# Side-chain swaps in a nanobody against Immunity protein 51

The nanobody covered a mostly helical surface of Immunity protein 51, from a Chryseobacterium polymorphic toxin system, where acidic side chains lay among aromatic and aliphatic ones. All structures and binding outcomes here were estimated computationally, and none was measured.

Target: MGIILNNNVVWGPKKAISEAFFEDISYIIKDKKDYDILQLEIDKSIFYYTWTLDYRNKSLSDLLLFSSLVDMLIEKFDEIYEDRLNENIIQVYKSSISDLRNILIKSIENY

Starting nanobody: QVQLQESGGGLVQAGGSLRLSCAASGTTYRIFLFGWYRQAPGKERELVAGINLNGLPIYADSVKSRFTISRDNAKNTVYLQMNSLKPEDTAVYYCAAFLSFEGMTEYWGQGTQVTVSS

Numbering is sequential along each chain, with no antibody scheme applied. Every swap was in the binder, and the starting design served as the first lead.

## Round 1: positions 35 and 52

Leucine in place of Gly35 and phenylalanine in place of Asn52 were modeled together and appeared to impair binding severely. Gly35 had grazed the target's Phe47, while Asn52 had hydrogen-bonded to its Asp43, which phenylalanine's ring cannot do. The variant had no reliable pose, so crowding and a lost bond were only plausible explanations.

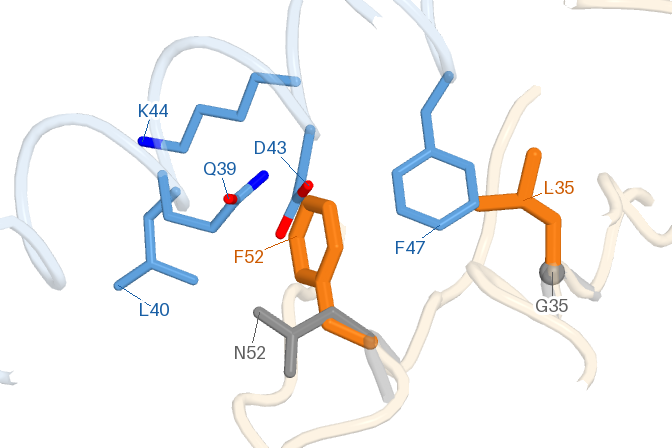
Leucine at 35 and phenylalanine at 52 are overlaid on the earlier pose near target Asp43 and Phe47, with old side chains gray, new ones orange and target residues blue. Only one of the repeated predictions is pictured each time, with dashes for its possible hydrogen bonds; only those that persist from model to model count as bonds in the text.

## Round 2: positions 35 and 50

In silico, asparagine in place of Gly35 with phenylalanine in place of Gly50 lowered affinity sharply. Both glycines had sat at the edge of the target's Phe47, perhaps leaving it room. Again, no trustworthy pose emerged.

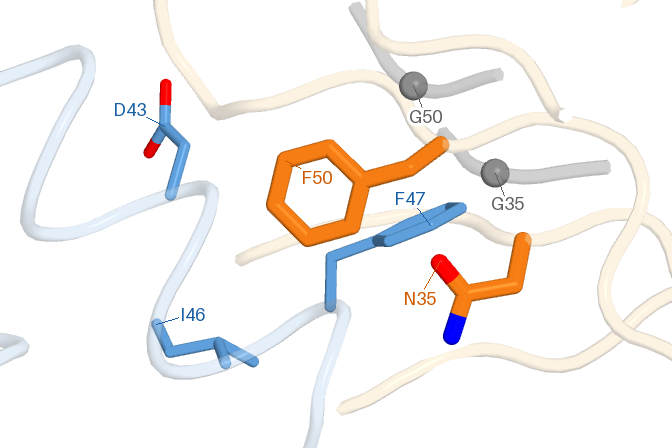
Asparagine at 35 and phenylalanine at 50 are shown with target Asp43, Ile46 and Phe47.

## Round 3: positions 32 and 103

Histidine in place of Phe32 with leucine in place of Gly103 was likely highly beneficial for binding, and this became the current lead. Phe32 had only rested against the target's Ser26. Histidine, whose ring carries polar nitrogens, hydrogen-bonded to that serine and the Tyr27 backbone, packing against both residues.

Gly103 had merely brushed the target's Glu23, whereas leucine reached a hydrophobic patch formed by its Ala20, Ile89, Ile90 and Tyr93. The pose also shifted, so neither swap could take sole credit.

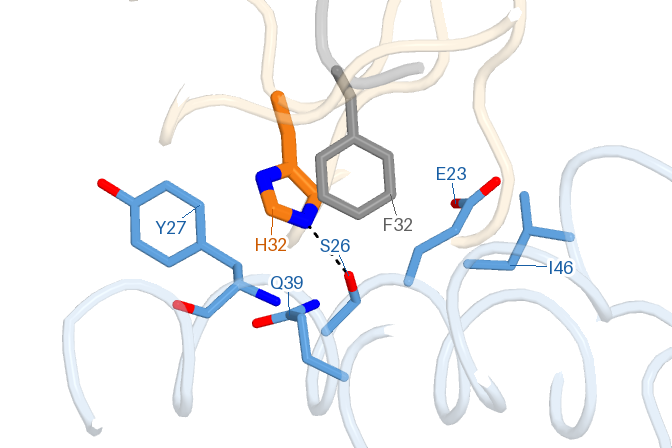
Histidine replaces Phe32 near target Ser26 and Tyr27.

## Round 4: positions 29 and 53

Predicted affinity following arginine in place of Tyr29 and glutamate in place of Leu53 turned out higher, and both were carried forward. Neither residue at 29 made steady contact. Glutamate lay against the target's Lys30 as leucine had, and the binder's His32 now touched that lysine too. Complementary charge may have helped.

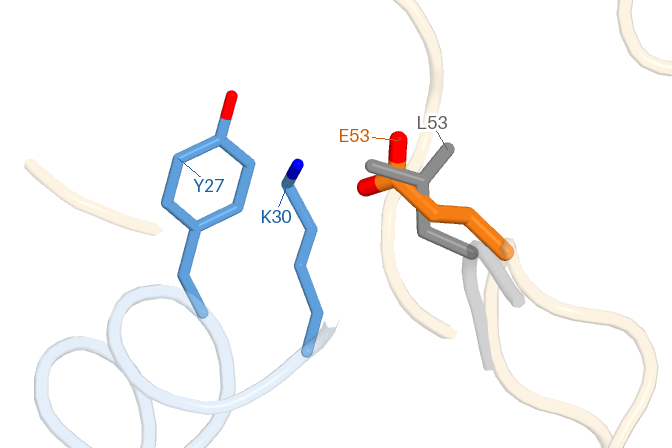
Glutamate replaces Leu53 near target Tyr27 and Lys30.

## Round 5: positions 100 and 101

Asparagine in place of Ser100 and tryptophan in place of Phe101 left the binder's computed affinity about the same, so neither was kept. Asparagine still leaned on the target's Tyr27. Tryptophan reproduced phenylalanine's backbone hydrogen bond to target Asp24 and its packing against Asp24, Tyr27, Ile28 and Ile80, so the larger ring found no new partner.

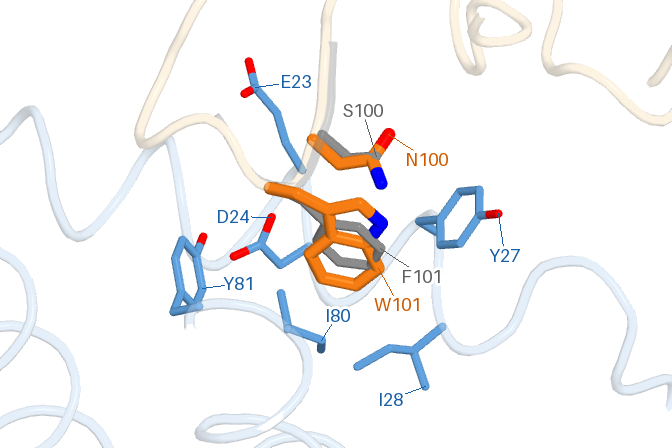
Asparagine at 100 and tryptophan at 101 are shown with target Asp24, Tyr27, Ile28 and Ile80.

## Round 6: positions 98 and 102

Modeling leucine in place of Phe98 with phenylalanine in place of Glu102 suggested badly impaired binding. Phe98 had covered the target's Ile46, Phe47 and Tyr49, while leucine scarcely reached Glu23 and Ile46. The new ring at 102 turned faint contacts into packing on target Tyr81 and a backbone hydrogen bond to Arg84. However, the binder's Phe101 lost hold of target Asp24 and Ile28, and the losses apparently dominated.

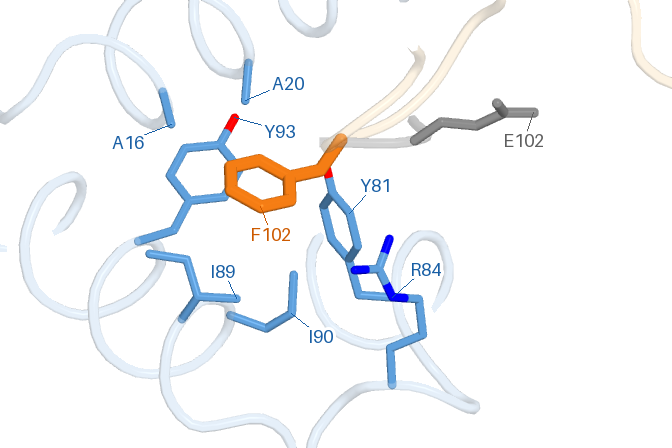
Phenylalanine replaces Glu102 near target Tyr81 and Arg84.

## Round 7: positions 59 and 99

In silico, leucine in place of Tyr59 with valine in place of Leu99 cut affinity steeply. Only glancing contacts, with the target's Tyr48 and Glu23 respectively, vanished at those positions. The binder's His32 also let go of target Ser26 and Lys30, suggesting an indirect effect on loop placement.

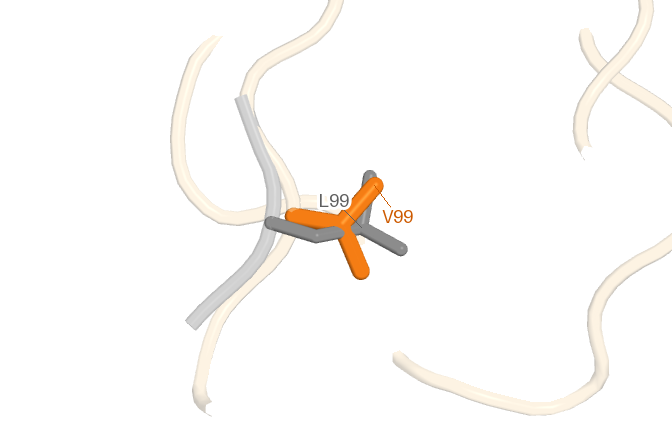
Valine replaces Leu99, with the old binder overlaid on the new pose and no target residue near enough to draw.

## Round 8: positions 56 and 98

Arginine in place of both Leu56 and Phe98 was likely beneficial relative to the current lead, which this variant replaced. Leu56 had lacked a steady partner, but arginine hydrogen-bonded to the target's Asp36 backbone and packed against Leu40.

Arg98 gave up target Phe47 and Tyr49, kept Ile46, and gained Trp51 and a salt bridge to Glu23. A long side chain with a charged tip seemed to suit this partly hydrophobic, partly acidic spot, though the two swaps were not separated.

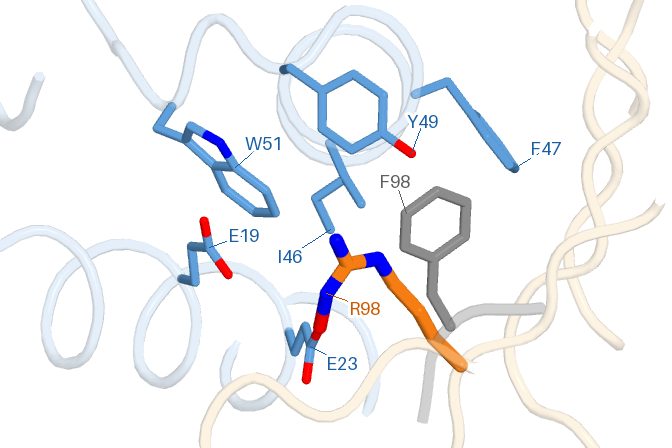
Arginine replaces Phe98 among target Glu23, Ile46, Phe47, Tyr49 and Trp51.

## Round 9: positions 33 and 51

Expected affinity after valine in place of Leu33 and tyrosine in place of Ile51 came out far lower. The shorter valine kept the target's Phe47 but lost Ile46, and position 51 still only skimmed Phe47. The binder's His32 and Asn54 lost hydrogen bonds to target Ser26 and the Lys30 backbone. A new salt bridge from Arg98 to target Glu19 evidently did not compensate.

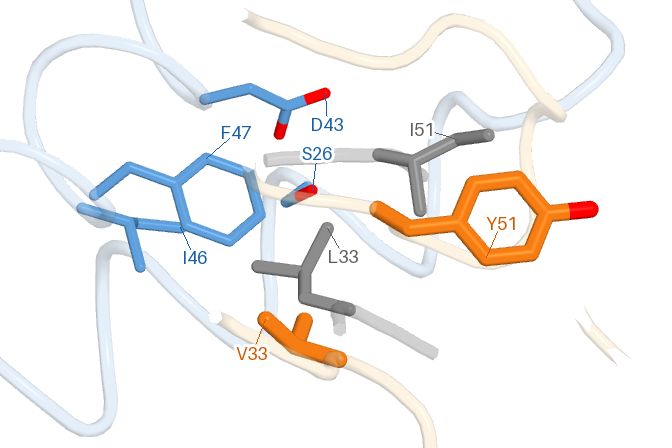
Valine at 33 and tyrosine at 51 are shown with target Ser26, Asp43, Ile46 and Phe47.

## Round 10: positions 50 and 98

Alanine in place of Gly50 and lysine in place of Arg98 greatly decreased the binder's predicted affinity. Lysine preserved the salt bridge to the target's Glu23 but lost Trp51, perhaps for want of arginine's broad, flat tip. Alanine pressed on target Phe47, which glycine had only grazed, and the binder's Asn52 lost its bond to target Asp43. Even a methyl group may have been too much.

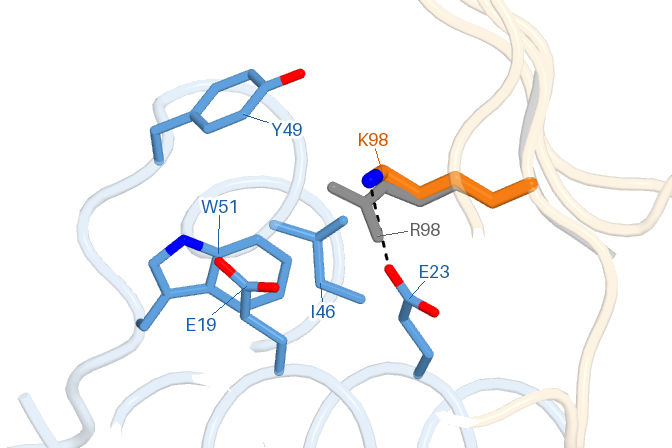
Lysine replaces Arg98 near target Glu23, Ile46 and Trp51.

## Round 11: positions 50 and 54

When modeled, leucine in place of Gly50 with tyrosine in place of Asn54 appeared to damage binding heavily. Asn54 had hydrogen-bonded to the target's Lys30 backbone, but the variant could not be placed with confidence. Every replacement of Gly50 had fared poorly, consistent with tight space beside target Phe47, although each had a companion swap.

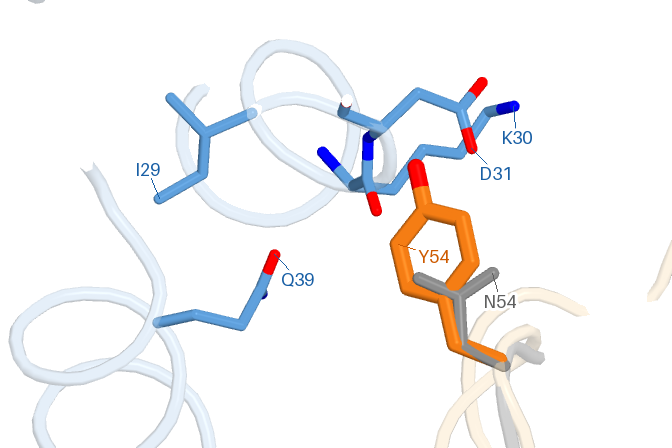
Tyrosine replaces Asn54 near target Lys30 and Asp31, overlaid on the earlier pose.

## Round 12: positions 33 and 53

In silico, threonine in place of Leu33 with leucine in place of Glu53 left affinity much lower. Like valine, threonine held the target's Phe47 but missed Ile46. In the current lead Glu53 formed a salt bridge with target Lys30, which leucine could only lie against. The binder's His32 also lost its bond to target Ser26.

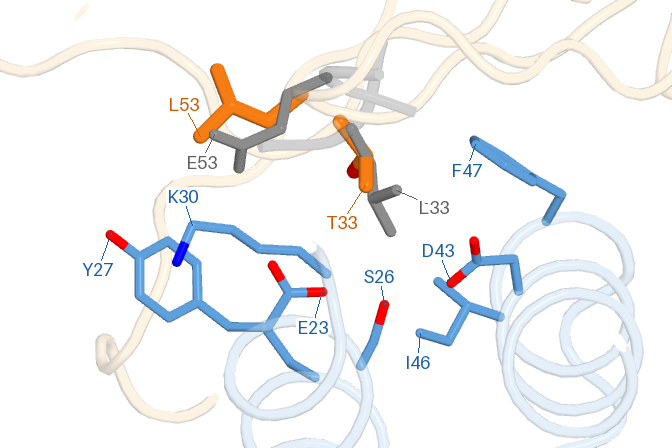
Threonine at 33 and leucine at 53 are shown with target Lys30, Ile46 and Phe47.

## Round 13: positions 32 and 105

Methionine in place of His32 with phenylalanine in place of Thr105 was likely detrimental to binding. Methionine packed against the target's Glu23 and Tyr27 but made neither of histidine's hydrogen bonds, a plausible cost. Thr105 had just touched target Glu23, and phenylalanine found no lasting contact.

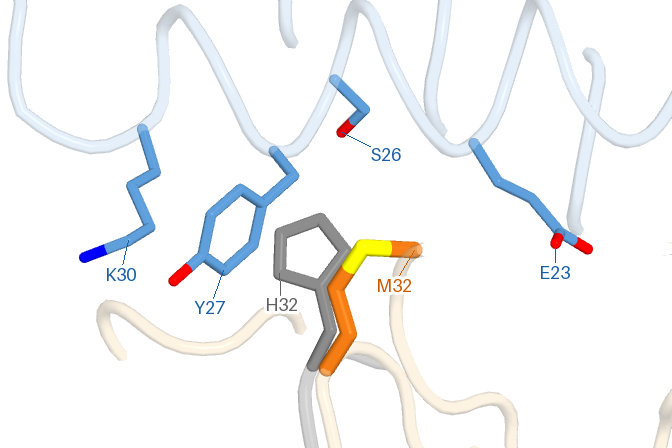
Methionine replaces His32 near target Glu23, Ser26 and Tyr27.

## Round 14: positions 32 and 52

Computed affinity following asparagine in place of His32 and threonine in place of Asn52 turned out far lower. Asparagine kept only packing on the target's Tyr27, suggesting that polarity without histidine's shape was insufficient. Threonine touched target Asp43 without the former hydrogen bond, and the binder's Arg56 came away from target Asp36 and Leu40.

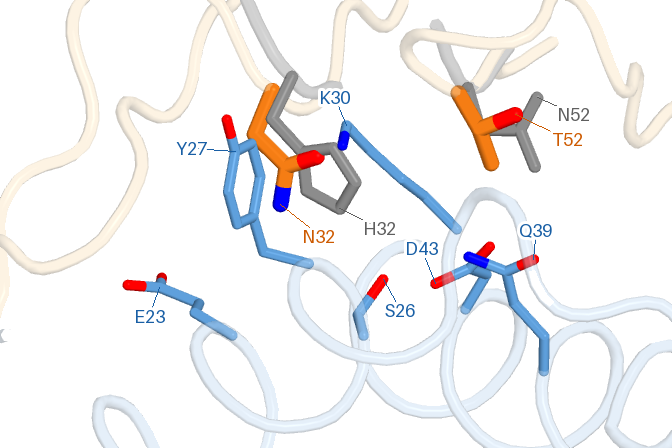
Asparagine at 32 and threonine at 52 are shown with target Ser26, Tyr27 and Asp43.

## Round 15: positions 33 and 106

Methionine in place of Leu33 and leucine in place of Glu106 markedly decreased the binder's modeled affinity. Methionine retained the target's Ile46 and Phe47 and added Asp43, though the binder's His32 stopped packing on target Ser26. Leucine stayed against target Tyr49 but could not replace glutamate's hydrogen bond to it, which may have been the larger cost.

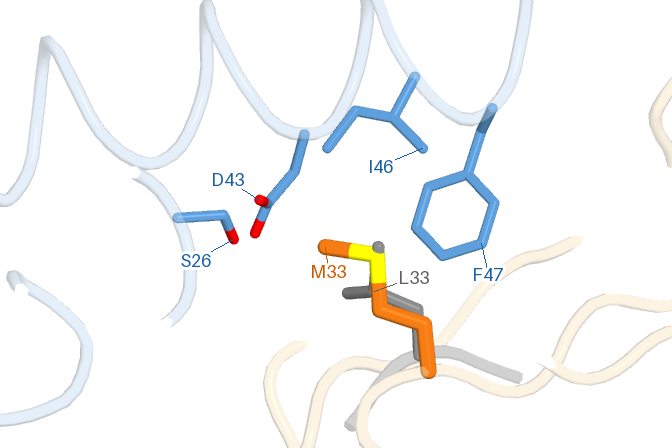
Methionine replaces Leu33 near target Asp43, Ile46 and Phe47.

## Round 16: positions 34 and 51

Arginine in place of Phe34 with serine in place of Ile51 appeared to impair binding in the model. Both positions hardly met the target's Phe47 before or after, so direct contacts explained little. These hydrophobic residues may have supported the binder's fold, since its Asn54 lost the bond to target Lys30 and its Arg56 left target Leu40.

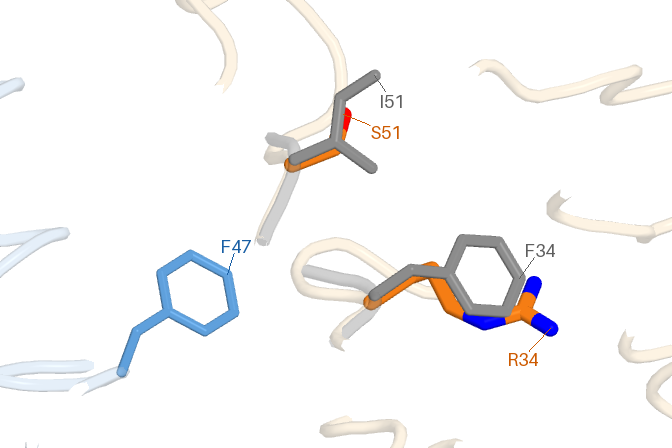
Arginine at 34 and serine at 51 are shown with target Phe47.

## Round 17: positions 99 and 101

In silico, phenylalanine in place of Leu99 with isoleucine in place of Phe101 lowered affinity. Position 99 remained barely in reach of the target's Glu23. Isoleucine kept target Tyr27 and Ile80 but lost both the packing and the backbone hydrogen bond at Asp24, which phenylalanine and tryptophan had each maintained.

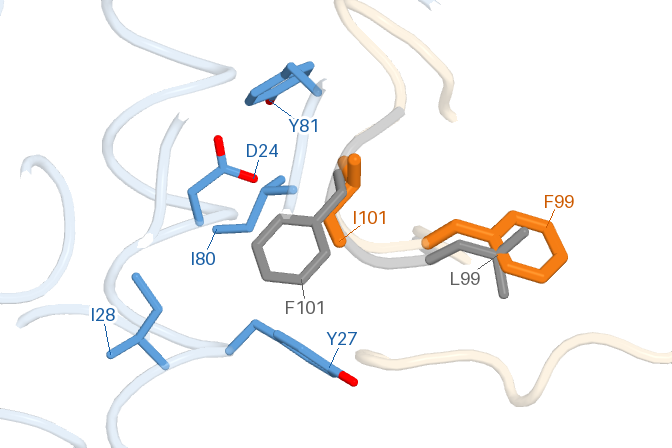
Phenylalanine at 99 and isoleucine at 101 are shown with target Asp24, Tyr27 and Ile80.

## What the target wanted from a binder

The best design came from round 8 and carried Arg29, His32, Glu53, Arg56, Arg98 and Leu103. Its interface was confidently modeled, with predicted binding far better than the start's.

Final nanobody: QVQLQESGGGLVQAGGSLRLSCAASGTTRRIHLFGWYRQAPGKERELVAGINENGRPIYADSVKSRFTISRDNAKNTVYLQMNSLKPEDTAVYYCAARLSFELMTEYWGQGTQVTVSS

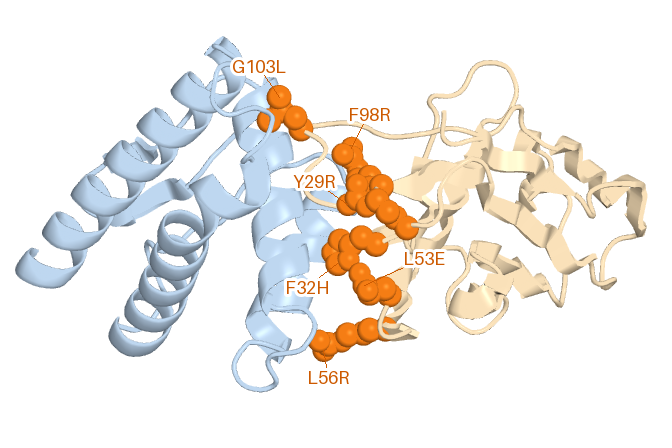
The final complex has the target in pale blue, the binder in pale orange and the changed side chains as orange spheres.

The predictions favored hydrophobic cover around the target's Phe47, supplied by the binder's Leu33, Leu47 and Ile58, with Tyr37 bonding to the backbone there. They also favored an aromatic at binder position 101 against target Asp24, Tyr27 and Ile80, and leucine at 103 in the patch around target Ile89 and Ile90.

The preferred polar pairings, binder first, were His32 with Ser26 and Tyr27, Asn52 with Asp43, Glu53 and Asn54 with Lys30, Arg56 with the Asp36 backbone, Arg98 with Glu23, and Glu106 with Tyr49.

Because swaps came in pairs, each preference remained an inference. On that footing, the predictions argued against enlarging the binder's Gly35 or Gly50, shortening Leu33, disturbing possible supports such as Ile51 and Leu99, or trading a hydrogen bond or salt bridge for packing alone.